The target was a MaoC-like domain-containing protein from Alphaproteobacteria. Its binding site combined a largely hydrophobic patch of strands with neighbouring loops, and carried several positively charged side chains.

Target sequence: MQQAIEQLFLEDFSTAQTFPGPSRNISKADVLSFAALTGDKHPLHYNDDYAKSTRFGRPIVHGLHLMALTALGATQLSRQLTASMIALLEQQASFKKPVFEDDTVRSQFEIERIEHRPGRVWGKLRIKVRLLNQRDEIVLAGQHVYAIRYRAGAKVQGNA

Starting 64-residue minibinder: GLHELSPEALASLDEDEFIFIAGFFMYQAEHPGLSKKEALEKLFRDYSDLPEALRKRMREIILK

Here is the predicted structure of the unmutated complex.
């Protein structure tokens, strides 16, 4: 029998709280797998001759692949959200720098805003998200909004 | 889960209702010995501040 992992609910979070995400090397095989999965076969992402003529000079990783690498489910925190995470409601991203094959990126998360909903079973958790490359440059900045459940039996009070 | 709702019921949901129902099925999974009705009524006891109109609406959708 697996031991229970302590679960966190919306009441357990505070603004400015941070938590790390995984570091991932992005191989050529990963890029090709993303292209196959999505059907996005634009030559910018795999064709050396095509990419050579662009401002990037070589193929770049898909922007949507980078967005997928912000998945909260890949974090240690996600193991504590099994009971409370109802849905991803929104995400937004701005792409700051190109990412190439064999770059390593890591995710970072910061609680930006907690929107309490008195008289409901859930509220919104807005999380600021970043990806950084191996040179500590921000390659993606954005945000996620999640529906997170309140703890059962607790009286919910709204924040000011 | 959500597959238990009719297409008409699903189409009628606003965002708040949809999220409630998704959360309810997660809650129901936490209480596998309870029927759907028993789990919903337990949820209403555990979240005692839910407005009456919301409770009536959720019973109509979930238990239908």
């Amino acid at each position: 029998m697996q031991q229970a992992i302590e679960q966190l609910f919306l009441e357990d979070f505070s603004t400015a709280q941070t938590f790390p995400g995984p570091s991932r090397n992005i191989s050529k095989a990963d890029v090709l797998s993303f292209a196959a999965l999505t059907g996005d076969k634009h030559p910018l992402h795999y064709n050396d001759d095509y990419a050579k003529s662009t401002r990037f000079g070589r193929p770049i990783v898909h922007g949507l692949h980078l967005m997928a690498l912000t998945a909260l489910g890949a974090t240690q925190l996600s193991r504590q959200l099994t009971a409370s995470m109802i849905a991803l409601l929104e995400q937004q991203a701005s792409f700051k720098k190109p990412v190439f094959e064999d770059d390593t990126v890591r995710s970072q998360f910061e609680i930006e805003r907690i929107e309490h909903r008195p008289g409901r079973v859930w509220g919104k958790l807005r999380i600021k998200v970043r990806l950084l490359n191996q040179r500590d440059e921000i390659v993606l900045a954005g945000q996620h909004v999640y529906a997170i459940r309140y703890r059962a039996g607790a009286k919910v009070q709204g924040n000011a | 889960g959500l597959h238990e709702l009719s297409p008409e019921a699903l189409a009628s949901l606003d965002e708040d209702e949809f999220i409630f129902i998704a959360g309810f099925f997660m809650y129901q999974a936490e209480h596998p010995g309870l029927s759907k009705k028993e789990a919903l009524e337990k949820l209403f006891r555990d979240y005692s501040d839910l407005p009456e109109a919301l409770r009536k609406r959720m019973r109509e959708i979930i238990l239908k």

Below, residues numbered up to 64 belong to the binder and higher numbers to the target. Initially, binder helix 2 lay across target I86, L89 and W122, while helix 3 and the following loop met the target loops around V121 and A152. All structures and effects described here were computed, and none was confirmed by experiment. Each round modified the best design so far, called the reference.

## Round 1

The first variant was E15Q+D16W+L43I+D49L. Binder D16 had formed salt bridges with target R117 and R120, while E15, L43 and D49 had only grazed L89, V121 and G119, respectively.

Introducing these mutations was predicted to lower binding sharply, so the starting design remained the reference. The variant could not be placed reliably on the target. Removing three acidic groups beside a basic site was a plausible cause, although no mutation could be blamed individually.

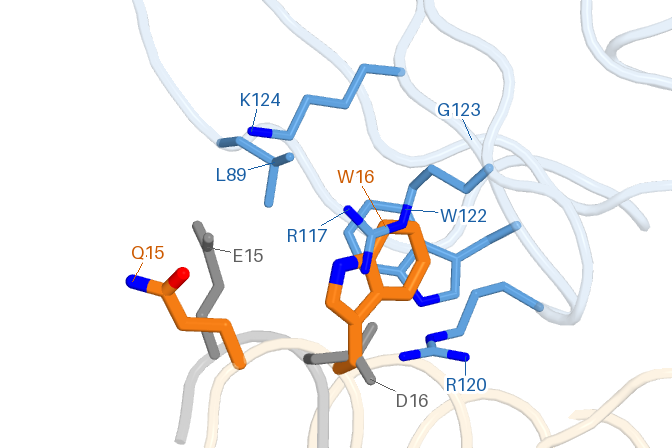
D16W and E15Q overlaid on the reference pose near target L89, R117, R120 and W122, with old side chains gray, new ones orange and target residues blue. The close-ups each come from a single predicted structure, whose polar contacts are dashed; the text follows the consensus of the predictions, so the two can differ.

## Round 2

F20S replaced a phenylalanine in helix 2 that had rested against target V121.

With F20S included, the binder was predicted to outbind the reference, and the mutation was kept. S20 hydrogen-bonded to target W122, as did binder D16, and P51 gained contact with R120. The smaller side chain may have relieved crowding and let polar groups reach the tryptophan.

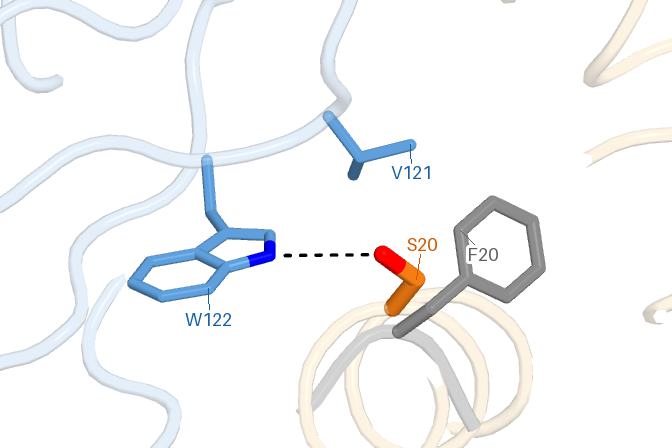
F20S beside target V121 and W122.

## Round 3

L43F altered a helix 3 leucine that had scarcely reached target V121.

This mutation was expected to strengthen the complex, and it joined the reference. F43 packed against V121, probably because the larger ring spanned a gap left by leucine. Binder I19 and D49 gained contacts with A147 and G119, respectively, although Y47 lost its hydrogen bond to the A152 backbone.

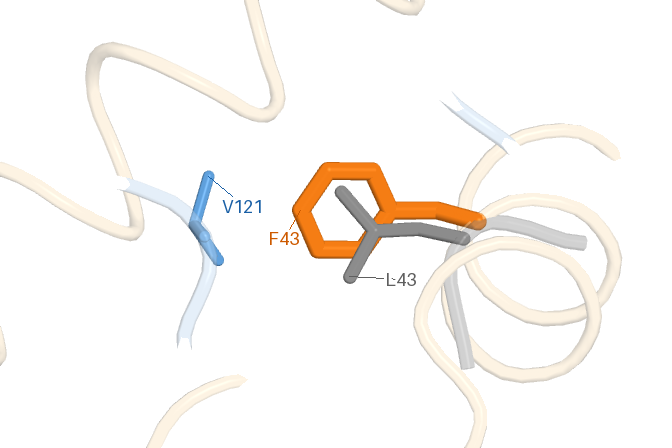
L43F beside target V121.

## Round 4

Y47A shortened a loop tyrosine that had packed against target V121, Y150, R151 and A152 and hydrogen-bonded to R149 and the Y150 backbone.

Introducing Y47A greatly lowered predicted binding, and it was discarded. No dependable binding geometry emerged. The tyrosine apparently tied two target loops together, which a methyl group could not do.

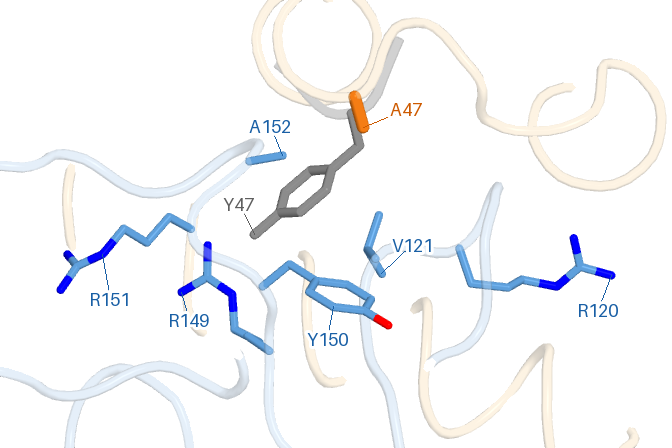
Y47A among target V121, R149, Y150, R151 and A152.

## Round 5

Next came G23S+D46E+Y47F+L50V. G23 had lightly touched target I86 and R149, and D46 had contacted A152 and G153. Y47 had bridged the two loops, and L50 had leaned on R120 and V121.

With this set included, the binder was predicted to fall far below the reference, which was retained. F47 preserved the ring packing but lost the hydrogen bonds, and V50 made only glancing contacts. S23 packed against I86 and R149, while E46 kept a backbone hydrogen bond to G153. Loss of the tyrosine hydroxyl was a likely contributor, though it was not tested alone.

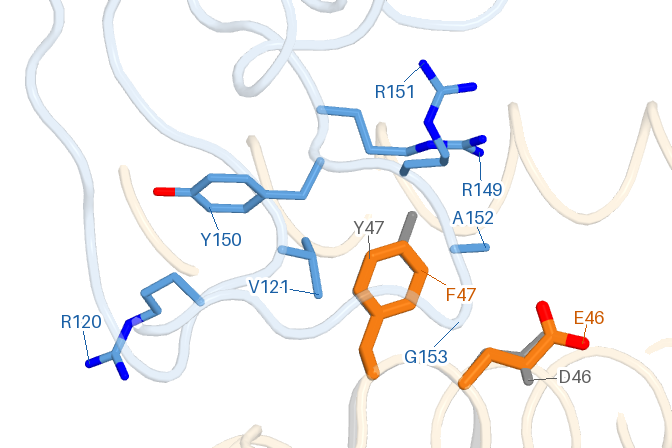
Y47F and D46E near target R149, Y150, A152 and G153.

## Round 6

In Q28K+A29K+L50Y+A53E, only L50 had made steady contact with the target, at R120 and V121. The other positions lay in helices 2 and 4.

The combination was expected to strengthen the complex, and all four mutations were carried forward. Y50 packed against R120 and hydrogen-bonded to the V121 backbone. Elsewhere, binder E15 gained packing with W122 and a salt bridge to K124, while Y27 loosened its contact with R149 and A152. Tyrosine's pairing of a flat ring with a hydroxyl offered a possible explanation, but the other mutations may also have contributed.

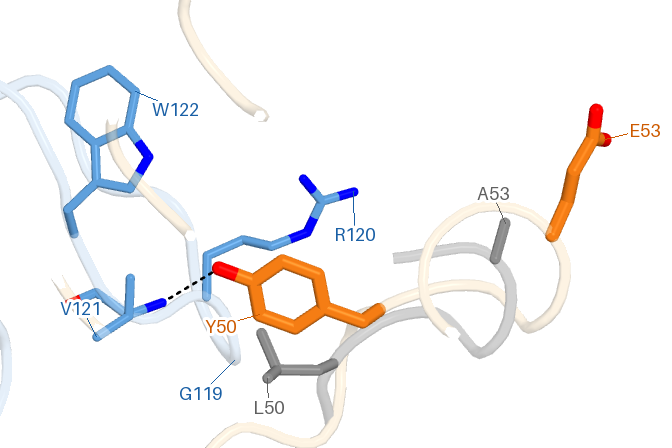
L50Y and A53E, with target G119, R120, V121 and W122.

## Round 7

D16S+A22G+E30R+F43E changed helices 2 and 3. D16 had paired with target R117 and R120, and E30 with R149. A22 had brushed I86, and F43 had covered V121.

Introducing these mutations was predicted to reduce binding severely, and they were dropped. No reliable arrangement of the complex was found. Lost salt bridges, an arginine facing R149 and a charge beside nonpolar V121 could each have played a part.

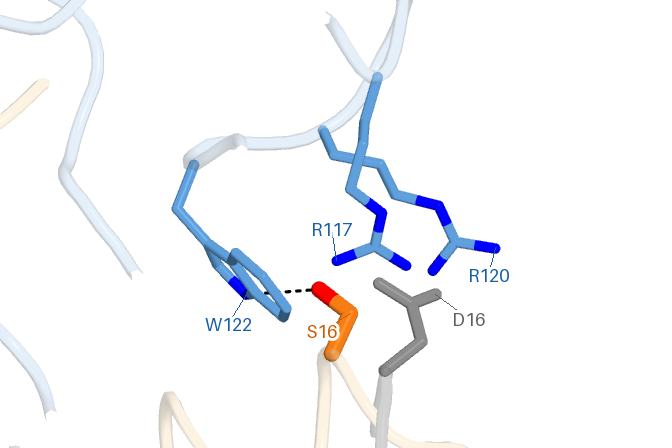
D16S near target R117, R120 and W122.

## Round 8

M26Q replaced a helix 2 methionine that had lain along target A83, S84, M85 and I86.

As long as it carried M26Q, the binder was predicted to underperform the reference, so methionine stayed. Q26 hydrogen-bonded to the M85 backbone but packed only against I86. The new bond apparently did not repay the loss of broad packing and the cost of taking an amide out of water.

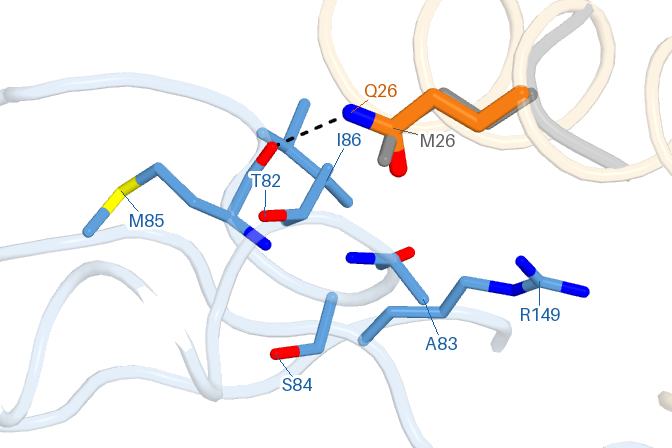
M26Q alongside target A83, S84, M85 and I86.

## Round 9

Y27Q changed a helix 2 tyrosine that had only skimmed target R149 and A152.

The mutation was expected to weaken the complex greatly and was not kept. Q27 made the same faint contacts, while binder E15 lost W122 and K124 and M26 lost M85. The local contacts did not explain so large an effect, though the ring may have helped support the binder's fold.

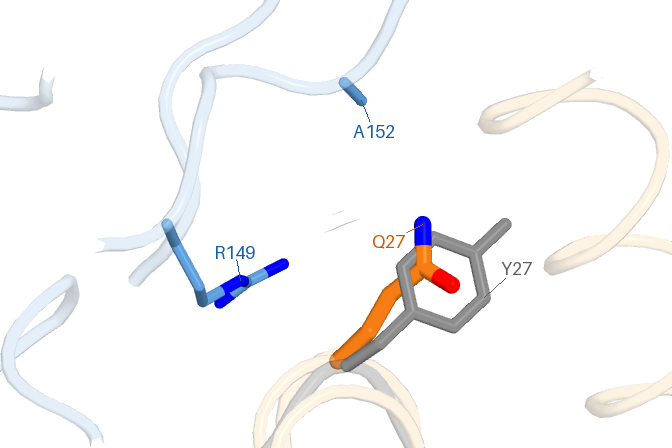
Y27Q near target R149 and A152.

## Round 10

The next variant was I19V+Y27E+Y47R+D49A. I19 had nestled among target I86, L89, W122 and A147, and Y27 had grazed R149 and A152. Y47 had spanned the two loops, while D49 had made backbone hydrogen bonds with G119 and R120 and a salt bridge to R120.

Introducing the set cut predicted binding steeply, leaving the reference unchanged. The variant's position on the target was uncertain. Replacing Y47 with a positive residue near target arginines may have been enough, but its effect could not be separated from the rest.

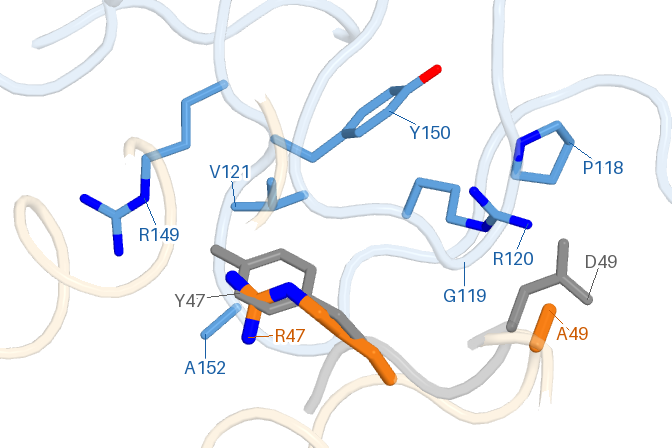
Y47R and D49A overlaid on the reference pose near target G119, R120, R149 and Y150.

## Round 11

S20G removed a serine side chain that, in the current reference, only lightly touched target V121 and W122.

With S20G included, the binder was predicted to trail the reference, and serine was retained. G20 made similarly light contacts. Despite some added packing elsewhere, binder E15 lost W122 and K124, and D16 lost its hydrogen bond to W122. Glycine's flexibility may have unsettled helix 2, suggesting that this position suited a small side chain better than none.

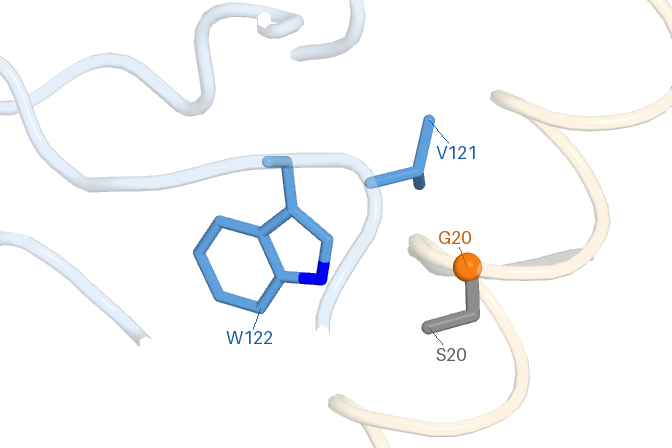
S20G beside target V121 and W122.

## Round 12

Y50I replaced the loop tyrosine that had lain against target R120 and hydrogen-bonded to the V121 backbone.

This change was expected to weaken the complex and was set aside. I50 packed against V121 but could not supply the hydrogen bond, and binder E15 again lost its partners. This single mutation supported the inference that Y50 had contributed to the gain in round 6.

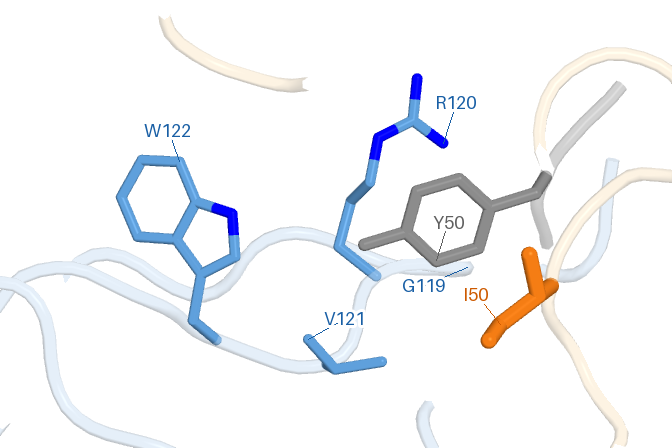
Y50I near target G119, R120, V121 and W122.

## Round 13

E15R+F43L+Y47F+S48H involved both parts of the interface. E15 had engaged target W122 and K124, F43 had contacted V121, Y47 had linked the two loops, and S48 had shared a backbone hydrogen bond with G119.

Introducing these mutations was predicted to lower binding drastically, and none was adopted. No trustworthy placement resulted. Repulsion between R15 and target K124 may have compounded the loss of the F43 ring and the Y47 hydroxyl.

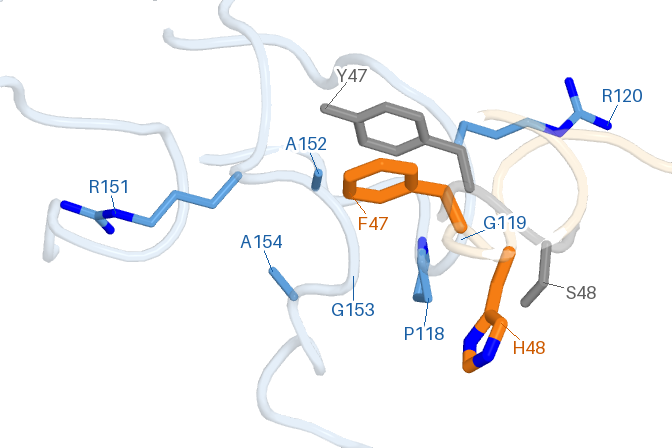
Y47F and S48H overlaid on the reference pose near target G119, R120, R151 and A152.

## Round 14

F43W enlarged the helix 3 ring that had packed against target V121.

As long as W43 was present, the binder was predicted to bind far more weakly than the reference, so F43 stayed. W43 still contacted V121, and some contacts formed elsewhere, but binder Y47 lost its packing with R120 and its bond to the A152 backbone. Tryptophan may have crowded the neighbouring loop, whereas leucine had seemed too small.

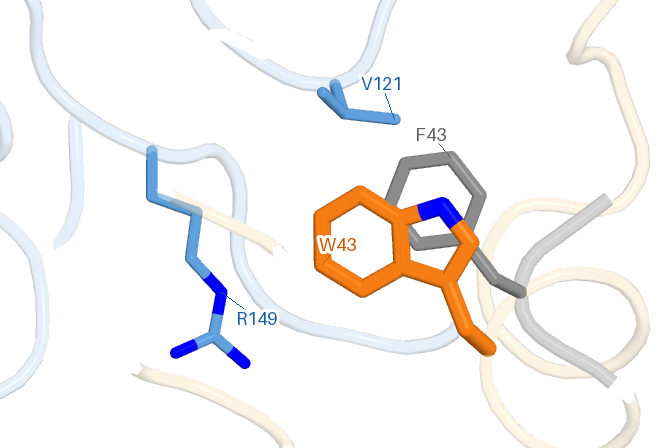
F43W near target V121 and R149.

## Round 15

E15W replaced the helix 2 glutamate that had rested on target W122 and formed a salt bridge with K124.

The mutation was expected to weaken the complex substantially and was rejected. W15 packed against L89 instead, while binder D16, I19 and M26 lost contacts with W122, A147 and M85, respectively. Besides removing the charge pair, the bulky ring probably shifted the helix.

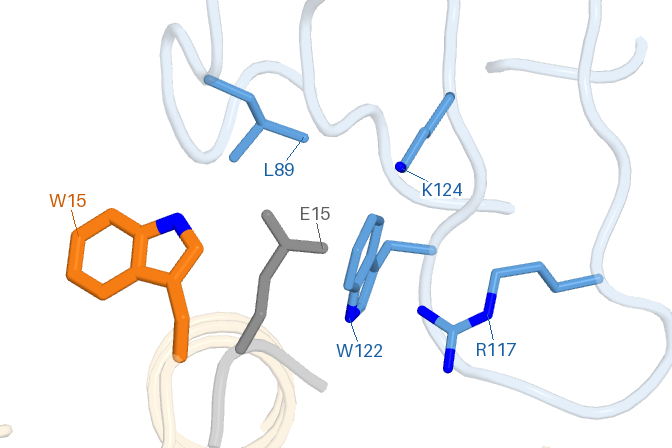
E15W among target L89, R117, W122 and K124.

## Round 16

Y47Q exchanged the tyrosine that had packed between the target loops and hydrogen-bonded to R149 and the backbones of Y150 and A152.

Introducing Y47Q caused a large fall in predicted binding, and tyrosine was kept. The variant had no well-defined place on the target. Since glutamine can also form hydrogen bonds, the result suggested that polarity could not substitute for the ring's reach and packing surface.

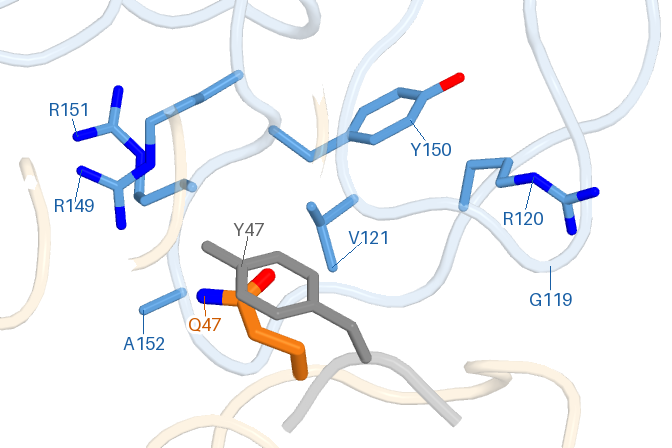
Y47Q among target R120, V121, R149, Y150 and A152.

## Round 17

E17Q+F43L+Y50L+E53A restored three starting residues and neutralised a helix 2 glutamate. F43 had contacted target V121, and Y50 had engaged R120 and the V121 backbone. Neither E17 nor E53 had a steady target partner.

With these mutations included, the binder was predicted to underperform the reference, which stood. L43 hardly reached V121, and L50 packed against R120 and V121 without a hydrogen bond. Binder E15 also lost W122 and K124. The result was consistent with a benefit from F43 and Y50, without apportioning it.

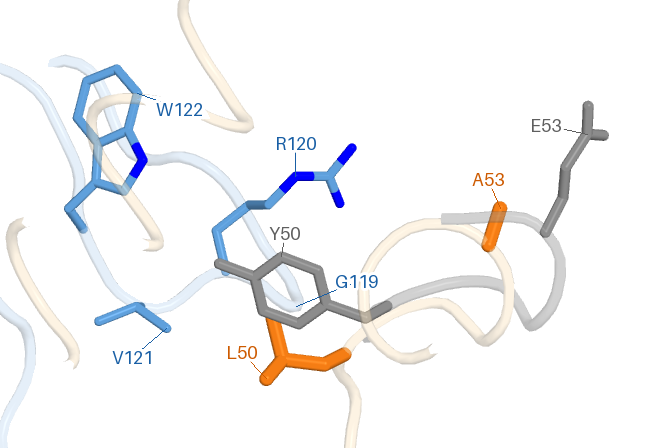
Y50L and E53A, with target G119, R120, V121 and W122.

## Round 18

D16Q+Y27Q+Y47N+Y50D replaced an aspartate and three tyrosines. D16 had engaged target R117, R120 and W122, and Y27 had brushed R149 and A152. Y47 and Y50 had both packed against and hydrogen-bonded to the target loops.

The combination was expected to weaken the complex severely and was discarded. Its binding geometry could not be resolved. Single replacements of each tyrosine had already lowered predicted binding, so several losses probably acted together.

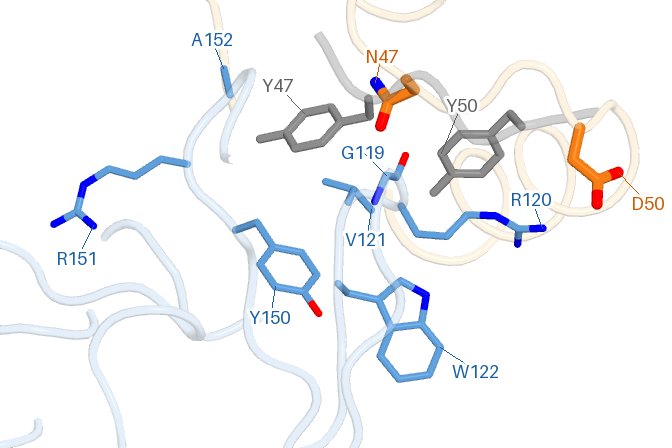
Y47N and Y50D overlaid on the reference pose near target R120, V121, Y150 and A152.

## The final design

The best design came from round 6 and carried F20S+Q28K+A29K+L43F+L50Y+A53E. Its predicted binding was far better than that of the starting design, and its interface was modelled with confidence.

Final sequence: GLHELSPEALASLDEDEFISIAGFFMYKKEHPGLSKKEALEKFFRDYSDYPEELRKRMREIILK

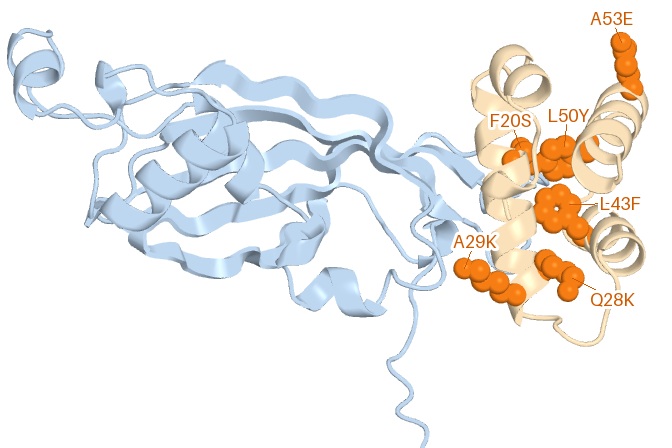
The final complex, with the target pale blue, the binder pale orange and side chains that differ from the start as orange spheres.

Along helix 2, the predictions favoured a hydrophobic centre flanked by acids. Binder I19 and M26 covered the patch around target I86, while E15 paired with K124, D16 with R117 and R120, and E30 with R149. Of these, only E15 and M26 were tested individually. Serine suited position 20, and tyrosine was preferred to glutamine at 27 despite its sparse contacts.

In helix 3 and the following loop, the predictions favoured phenylalanine at 43 against target V121 and tyrosines at 47 and 50, which combined ring packing with hydrogen bonds to the target backbone. Every variant lacking Y47 fared far worse. Binder D46, S48 and D49 added backbone hydrogen bonds, and D49 also paired with R120.

The predictions argued against removing acids or adding positive charges opposite the target's basic residues, and against trading M26 or the interface tyrosines for smaller or more polar side chains. They also disfavoured tryptophan at 15 or 43, and either phenylalanine or glycine at 20.